# Mutating a nanobody against YsxB-like protein

The target is YsxB-like protein: MIEATLTENTLDVKGHAGYDKPGKDIVCAAVSILIFTFCEVNKDRLEIETYNADEIAVRFEETVDTSYIKTGFSFMINEYPNNVKFSMSTE

The starting nanobody, numbered sequentially along the chain, is: QVQLVESGGGLVQAGGSLRLSCAASGFTFRVWRMEWYRQAPGKEREGVASIRPSGHGTRYADSVKGRFTISRDNAKNTVYLQMNSLKPEDTAVYYCNVFGPSLSRIVRRYWGQGTQVTVSA

Predicted starting complex, target first:
Amino acid sequence: MIEATLTENTLDVKGHAGYDKPGKDIVCAAVSILIFTFCEVNKDRLEIETYNADEIAVRFEETVDTSYIKTGFSFMINEYPNNVKFSMSTE
Amino acid sequence: QVQLVESGGGLVQAGGSLRLSCAASGFTFRVWRMEWYRQAPGKEREGVASIRPSGHGTRYADSVKGRFTISRDNAKNTVYLQMNSLKPEDTAVYYCNVFGPSLSRIVRRYWGQGTQVTVSA
């Protein structure tokens, strides 16, 4: 299970999708491209912290537009509800 | 593709200095923490120094504090290790590494090929 949590200034991502073997997991690949496209577009306003191979946190300025990351994760939870969880801050 | 290429190793007498470089490519260098590790013959690979993406915020192993300085140039996608007051126990292969992007695993650790540092008594 991939668990992603978005706040106004962080995106925390942990776990693995468990959809297929490492190297062949299309759910991990889709989440990866979503995250790293977000990181590239906003590279002047964010940093990535890595805790281990299973958890990262993207820390970004509150002015960064997260609408594409939210939309992307909405597609993922609709298509792969057993492999991806997505939570947002209510603040 | 993530690539890390170390250079600047060599043979130096105790008390001498070397500057290692690590050229990085294939990922968004400026947003990732960079690290140096080393491995002496017959020993486990150990962390030496790390530097945050901005260049502010460094950490060092106790054995190298005050002697080694990690730095980075985000415009050149390069991380450096300035090694001063070298001791024979600093003899090792030095590796640059990053927990960087992986399309199949979200992140993974990548290593360079390493550069040999040999400090003679």

Every structure and outcome here comes from a computer prediction, not from an experiment.

## Trial 1

The nanobody receives T28->S, S102->N and L103->I. T28 hydrogen-bonds to target E40 and rests against K43, while S102 and L103 bond to target S32, with L103 also touching A29 and I33.

The variant ranks about level, so the starting design remains the template. S28 keeps the E40 bond, N102 only grazes the target, and I103 still reaches A29, S32 and I33. Similar side chains seem able to do much the same job.

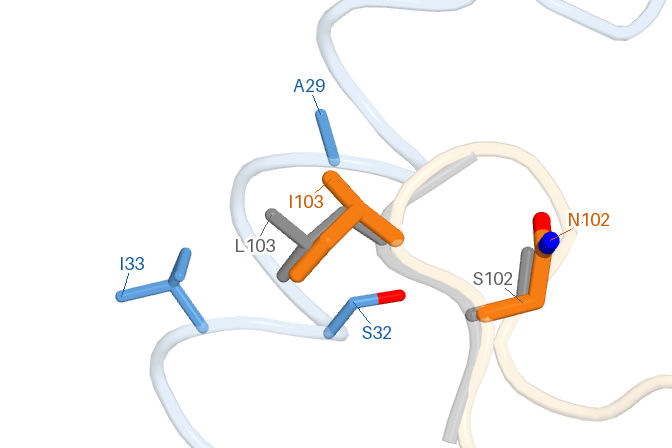
L103->I and S102->N near target A29, S32 and I33, with old side chains gray, new ones orange and target residues blue. Each close-up shows one of several predicted models, with close polar atoms joined by dashes; only those that persist from model to model count as bonds in the text.

## Trial 2

Next come R105->K and I106->V in CDR3. R105 only brushes the target, whereas I106 lies against target I2 and bonds to S32 through its backbone.

The pair scores far below the template, and the model cannot place the nanobody reliably. Valine may be too short, but the contacts do not explain such a drop from mild changes.

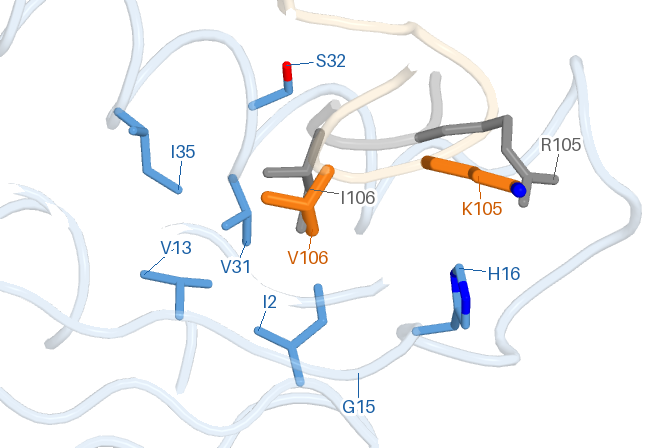
I106->V and R105->K near target I2, V13, H16 and S32.

## Trial 3

L103->R replaces the leucine lying on target S32 and I33, and S104->V the serine beside target G23.

Predicted binding is much worse, with no dependable pose. A charged arginine plausibly suits the hydrophobic I33 poorly, though valine may share the blame.

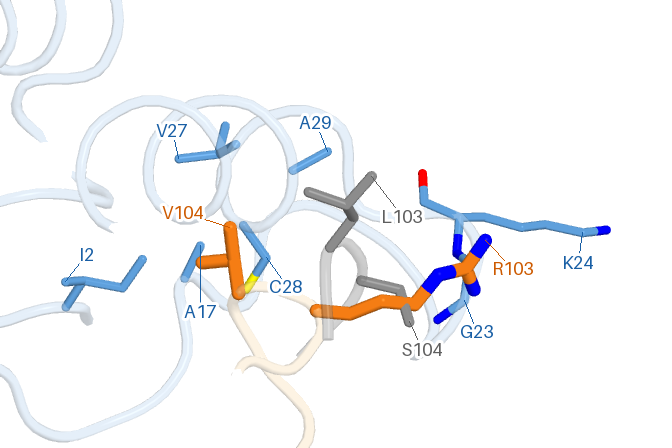
L103->R and S104->V, overlaid on the template's pose, near target G23, C28 and A29.

## Trial 4

CDR1 takes R30->N and V31->W. R30 forms a salt bridge with target D44. V31 nestles among target K43, L46 and I48, pairing backbones with I48.

This ranks lower, and its placement is uncertain. Asparagine cannot form the salt bridge, and tryptophan may be awkwardly large.

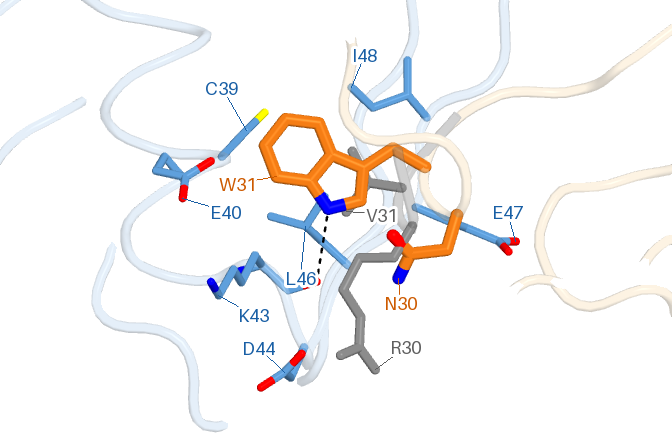
V31->W and R30->N near target K43, D44, L46 and I48.

## Trial 5

The mutations are V48->F, S54->R, I106->L and V107->P. Framework V48 has no lasting target contact, and S54 grazes target E47. I106 touches target I2 and S32, and V107 sits on A53 and I56.

The variant comes out far behind in the prediction, without a settled pose. Proline could distort CDR3, but no single cause can be picked out.

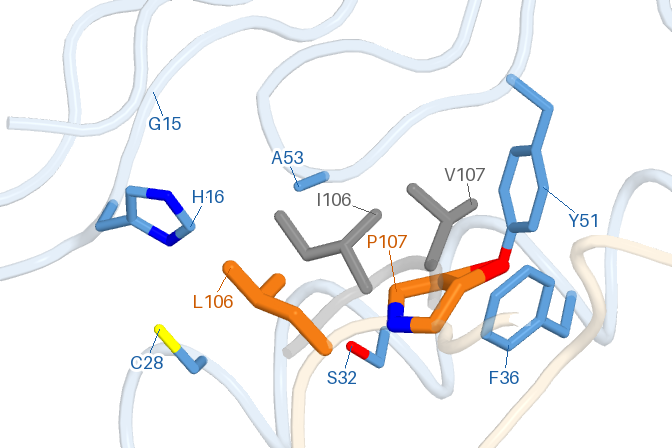
I106->L and V107->P near target S32, F36, Y51 and A53.

## Trial 6

V31->Q alters the valine against target L46 and I48, while L103->I alters the leucine on target I33.

By the model, binding is less likely, and no clear pose emerges. Since I103 was tolerated in trial 1, suspicion falls on the polar glutamine in a largely hydrophobic spot.

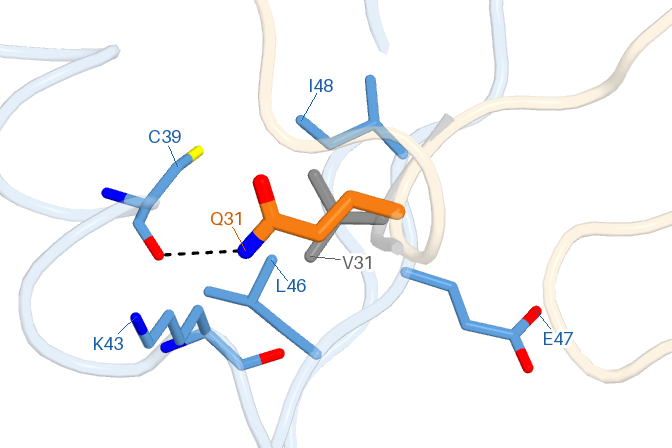
V31->Q near target K43, L46 and I48.

## Trial 7

R30->N is paired with F99->I. R30 supplies the salt bridge to target D44, and F99 covers target T50, N52 and A53.

The design scores below the template and cannot be positioned with confidence. Losing either the charge or the broad aromatic ring could be responsible.

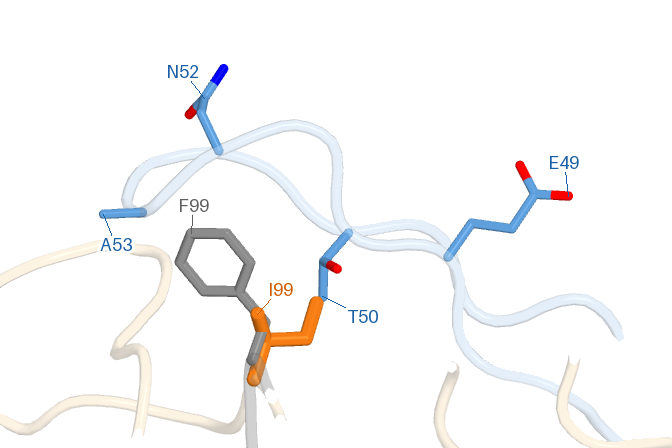
F99->I, overlaid on the template's pose, near target T50, N52 and A53.

## Trial 8

CDR3 receives S104->D, V107->T and R108->I. S104 touches target G23, V107 rests on target A53 and I56, and R108 makes no regular contact.

This variant ranks higher and becomes the template. T107 hydrogen-bonds to the backbone of target N52, D54 and E55, while D104 and I108 make only glancing contact. Nanobody R33 also gains a backbone bond with target I48.

Threonine is shaped like valine but carries a hydroxyl, which suits a loop with exposed backbone groups. That is the likeliest source of the gain, although the mutation is not tested alone.

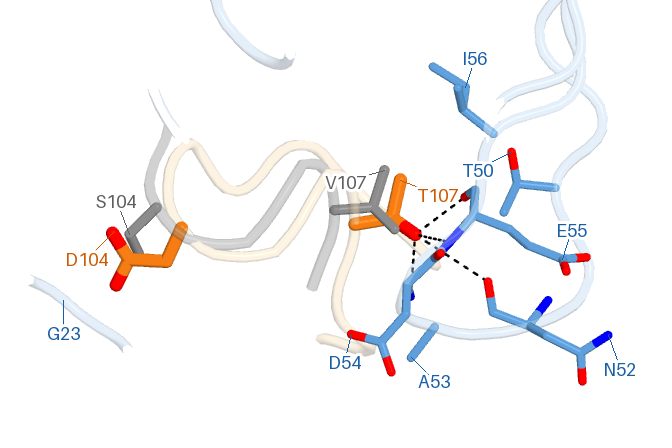
V107->T and S104->D near target G23, N52, D54 and E55.

## Trial 9

P53->G changes a proline resting on target E47, and S102->K a serine that now just skims target S32 and F36.

The pair is predicted to bind better, and both are carried forward. G53 bonds to E47 through its backbone, and nanobody R52 settles against that glutamate, while K102 remains peripheral. Unlike proline, glycine has a backbone NH and is flexible, which may help CDR2 fit.

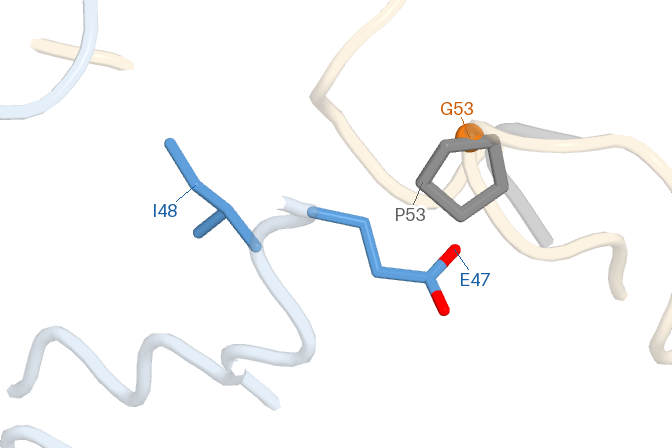
P53->G near target E47 and I48.

## Trial 10

This trial combines R52->S, G53->P and T107->P. R52 forms salt bridges with target E47 and E49, G53 bonds to E47, and T107 holds the backbone of target N52, D54 and E55.

It ranks far lower, with no trustworthy pose. The mutations remove a positive charge, two backbone NH groups and a hydroxyl, so several polar links are probably lost together.

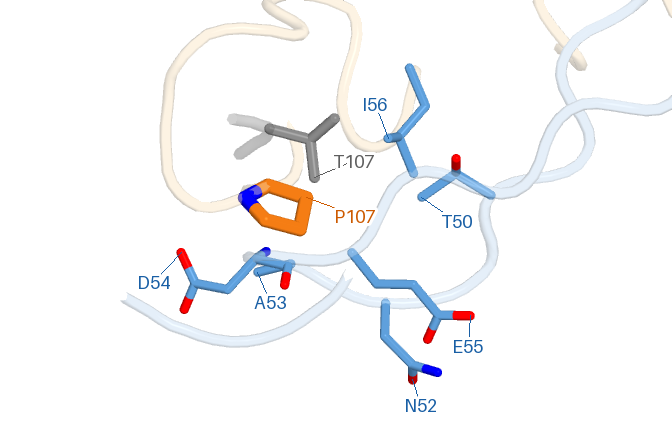
T107->P, overlaid on the template's pose, near target N52, D54 and E55.

## Trial 11

The mutations are R30->K, S54->W, D104->E and I106->L. R30 pairs with target D44, S54 bonds to target E47, D104 bonds to target G23, and I106 touches target I2 and I56.

The combination comes out ahead in the prediction and is the new template. K30 keeps the salt bridge, and W54 lies against target D44 while bonding to the L46 backbone. E104 reaches the backbones of target G23 and K24, and L106 shifts onto target V13, K14, D54 and E55. Nanobody H56 gains a bond to E47 as G53 loses its own.

Tryptophan's broad ring and glutamate's extra length plausibly extend the interface, but the credit belongs to the set.

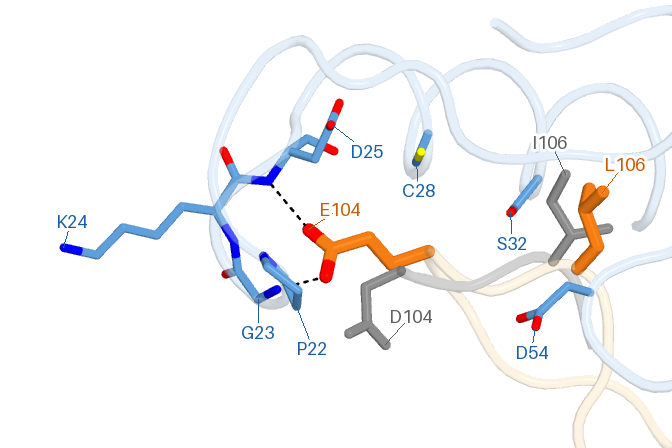
I106->L and D104->E near target G23, K24, S32 and D54.

## Trial 12

Here we have R52->Y, L106->I, T107->S and R109->K. R52 bridges to target E47 and E49, L106 touches target V13 and K14, T107 bonds around target D54, and R109 skims A53.

The result scores far below the template, and the binding mode is unresolved. Serine keeps a hydroxyl, so the loss of R52's charge is a natural suspect, though the subtler CDR3 changes may matter too.

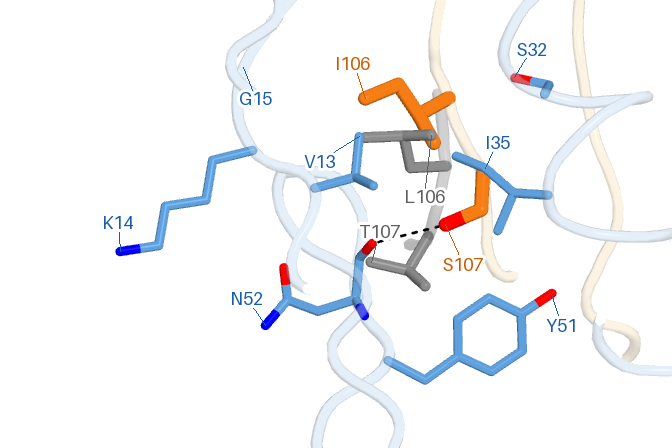
L106->I and T107->S near target V13, K14, Y51 and N52.

## Trial 13

G53->Y, F99->D, T107->R and R109->I go in together. G53 and R109 are at the contact's fringe, F99 covers target Y51, N52 and A53, and T107 bonds to that same loop.

By the model, this is far less likely to bind, and no firm pose appears. Aspartate gives up the ring's packing, and arginine may not fit threonine's space.

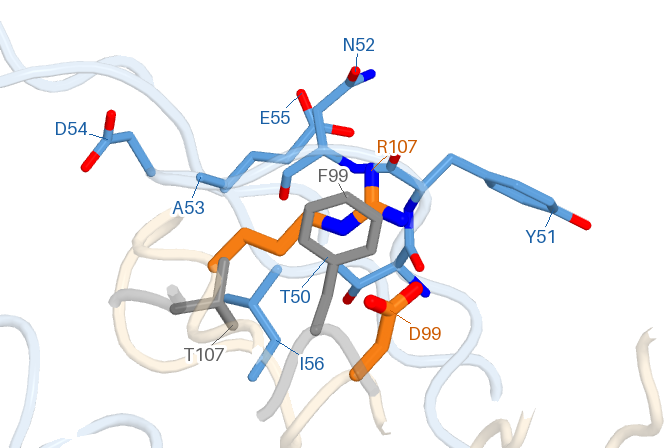
T107->R and F99->D, overlaid on the template's pose, near target Y51, N52, A53 and D54.

## Trial 14

The nanobody takes R52->S, G100->L, L103->G and T107->L. G100 has no consistent contact, while R52 pairs with target E47 and E49, L103 touches target I33, and T107 bonds around target D54.

The variant falls far behind in the prediction, with its position in doubt. Salt bridges, hydrophobic packing and a hydroxyl are all given up, and any could matter.

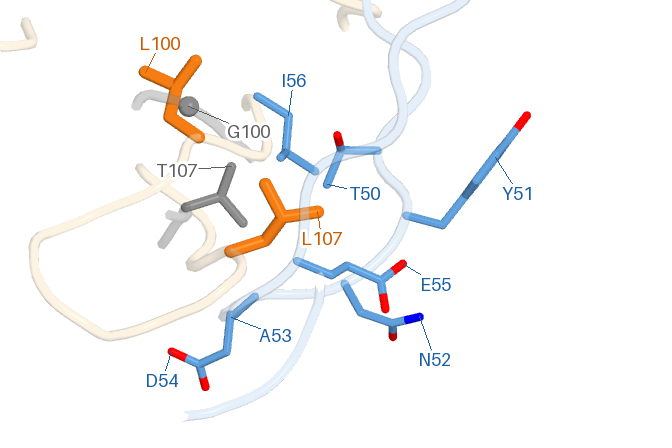
T107->L and G100->L, overlaid on the template's pose, near target T50, N52 and D54.

## Trial 15

V31->Y changes the valine among target K43, L46 and I48, and I108->L a residue grazing target A53.

The pair ranks lower. Y31 retains valine's contacts and adds target C39 and a bond to E40, while L108 drifts out of steady contact. Nanobody T28 loses its packing on target K43, and L106 its packing on D54 and E55. The larger ring may shift the fit, although the contacts give no clear cause.

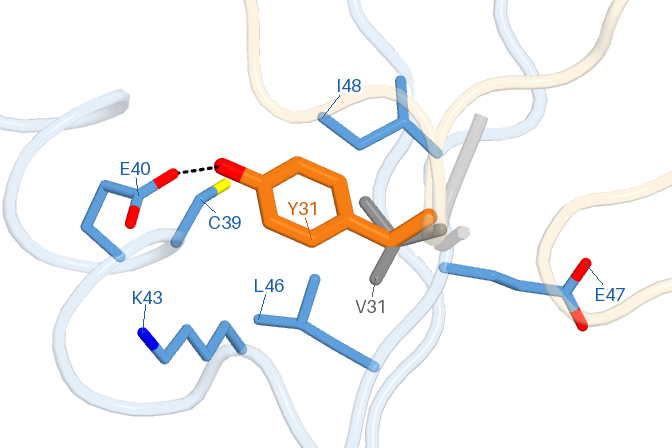
V31->Y near target C39, E40, K43 and I48.

## Trial 16

V31->T and F99->S replace the residues lying on target L46 and I48 and on target Y51, N52 and A53, respectively.

Binding is predicted to be much worse, and the model finds no convincing placement. Both mutations make a hydrophobic contact more polar, and serine probably leaves a gap as well.

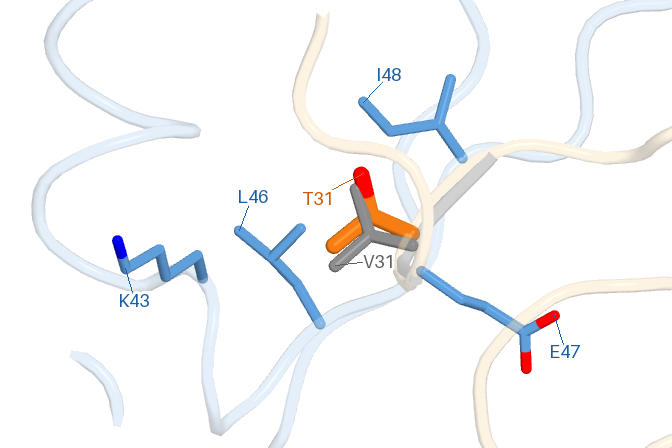
V31->T, overlaid on the template's pose, near target K43, L46 and I48.

## Trial 17

Next are K30->H, P101->F and T107->Y. K30 pairs with target D44, P101 sits against target F36, and T107 bonds around target D54.

The design ranks far lower and lacks a reliable pose. Histidine is mostly uncharged, and two bulky rings may crowd CDR3.

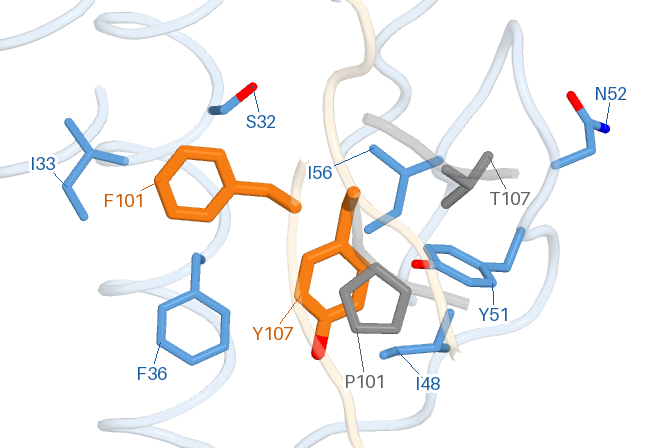
T107->Y and P101->F near target F36, Y51, N52 and I56.

## Trial 18

A49->R changes a framework residue with no stable target contact, while G53->P, E104->S and T107->V restore starting residues. G53 skims target E47, E104 bonds to target G23 and K24, and T107 to target N52, D54 and E55.

The variant scores far below the template. P53, S104 and V107 pack much as they did at the start, and R49 stays out of contact. The hydrogen bonds from 104 and 107 vanish, as do nanobody H56's bond to target E47 and R105's salt bridge to target D54. Packing alone apparently cannot replace this polar network.

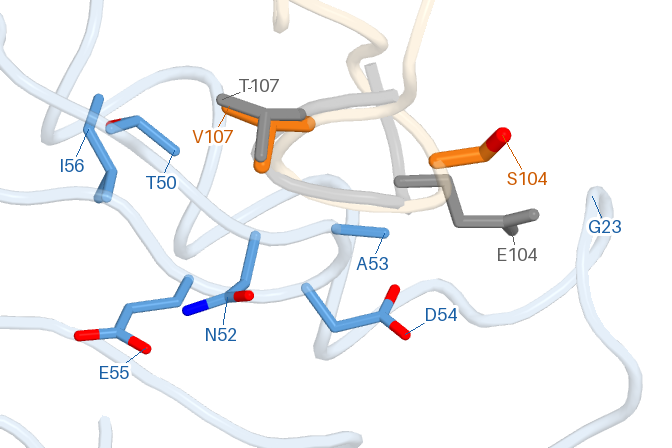
T107->V and E104->S near target G23, A53, D54 and I56.

## Trial 19

The mutations are V31->P, L103->P and T107->E. V31 pairs backbones with target I48, L103 rests on target I33, and T107 bonds around target D54.

Predicted binding is far worse, with no credible pose. Proline cannot donate a backbone hydrogen bond, and glutamate may be repelled by target D54 and E55.

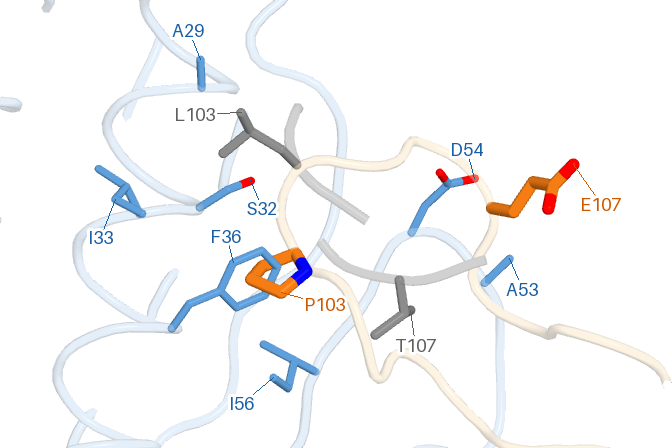
T107->E and L103->P, overlaid on the template's pose, near target S32, I33, A53 and D54.

## The best design

The design from trial 11, which also carries the mutations of trials 8 and 9, ranks far above the start and has a confidently predicted interface.

Its sequence is: QVQLVESGGGLVQAGGSLRLSCAASGFTFKVWRMEWYRQAPGKEREGVASIRGWGHGTRYADSVKGRFTISRDNAKNTVYLQMNSLKPEDTAVYYCNVFGPKLERLTIRYWGQGTQVTVSA

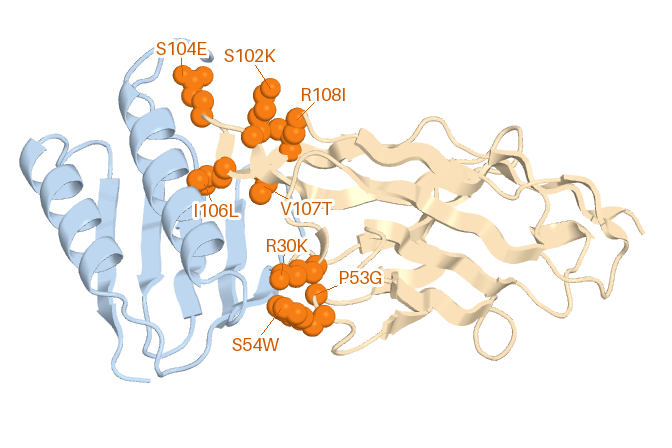
The final complex, with the target pale blue, the nanobody pale orange and side chains that differ from the start as orange spheres.

## What this target wants

Along the target's L46 to E49 strand, the predictions favor a compact valine at nanobody position 31, with backbone bonds from 31 and 33 to I48. They also favor positive charges facing the target's acids: lysine or arginine at 30 for D44, and arginine at 52 for E47 and E49. The best design adds a flexible G53 and a broad W54 nearby.

In CDR3, the model prefers phenylalanine at 99 and threonine at 107 against the target loop around N52 to D54. It also favors leucine or isoleucine at 103 against target I33, and, as part of a set, E104 reaching the G23 and K24 backbone and L106 lying on V13 and K14.

The predictions argue against bulky or polar residues at 31, removing the charge at 30 or 52, shrinking 99, replacing T107, and adding prolines where the backbone bonds to the target. Because mutations always came in groups, each preference is an inference rather than an isolated effect.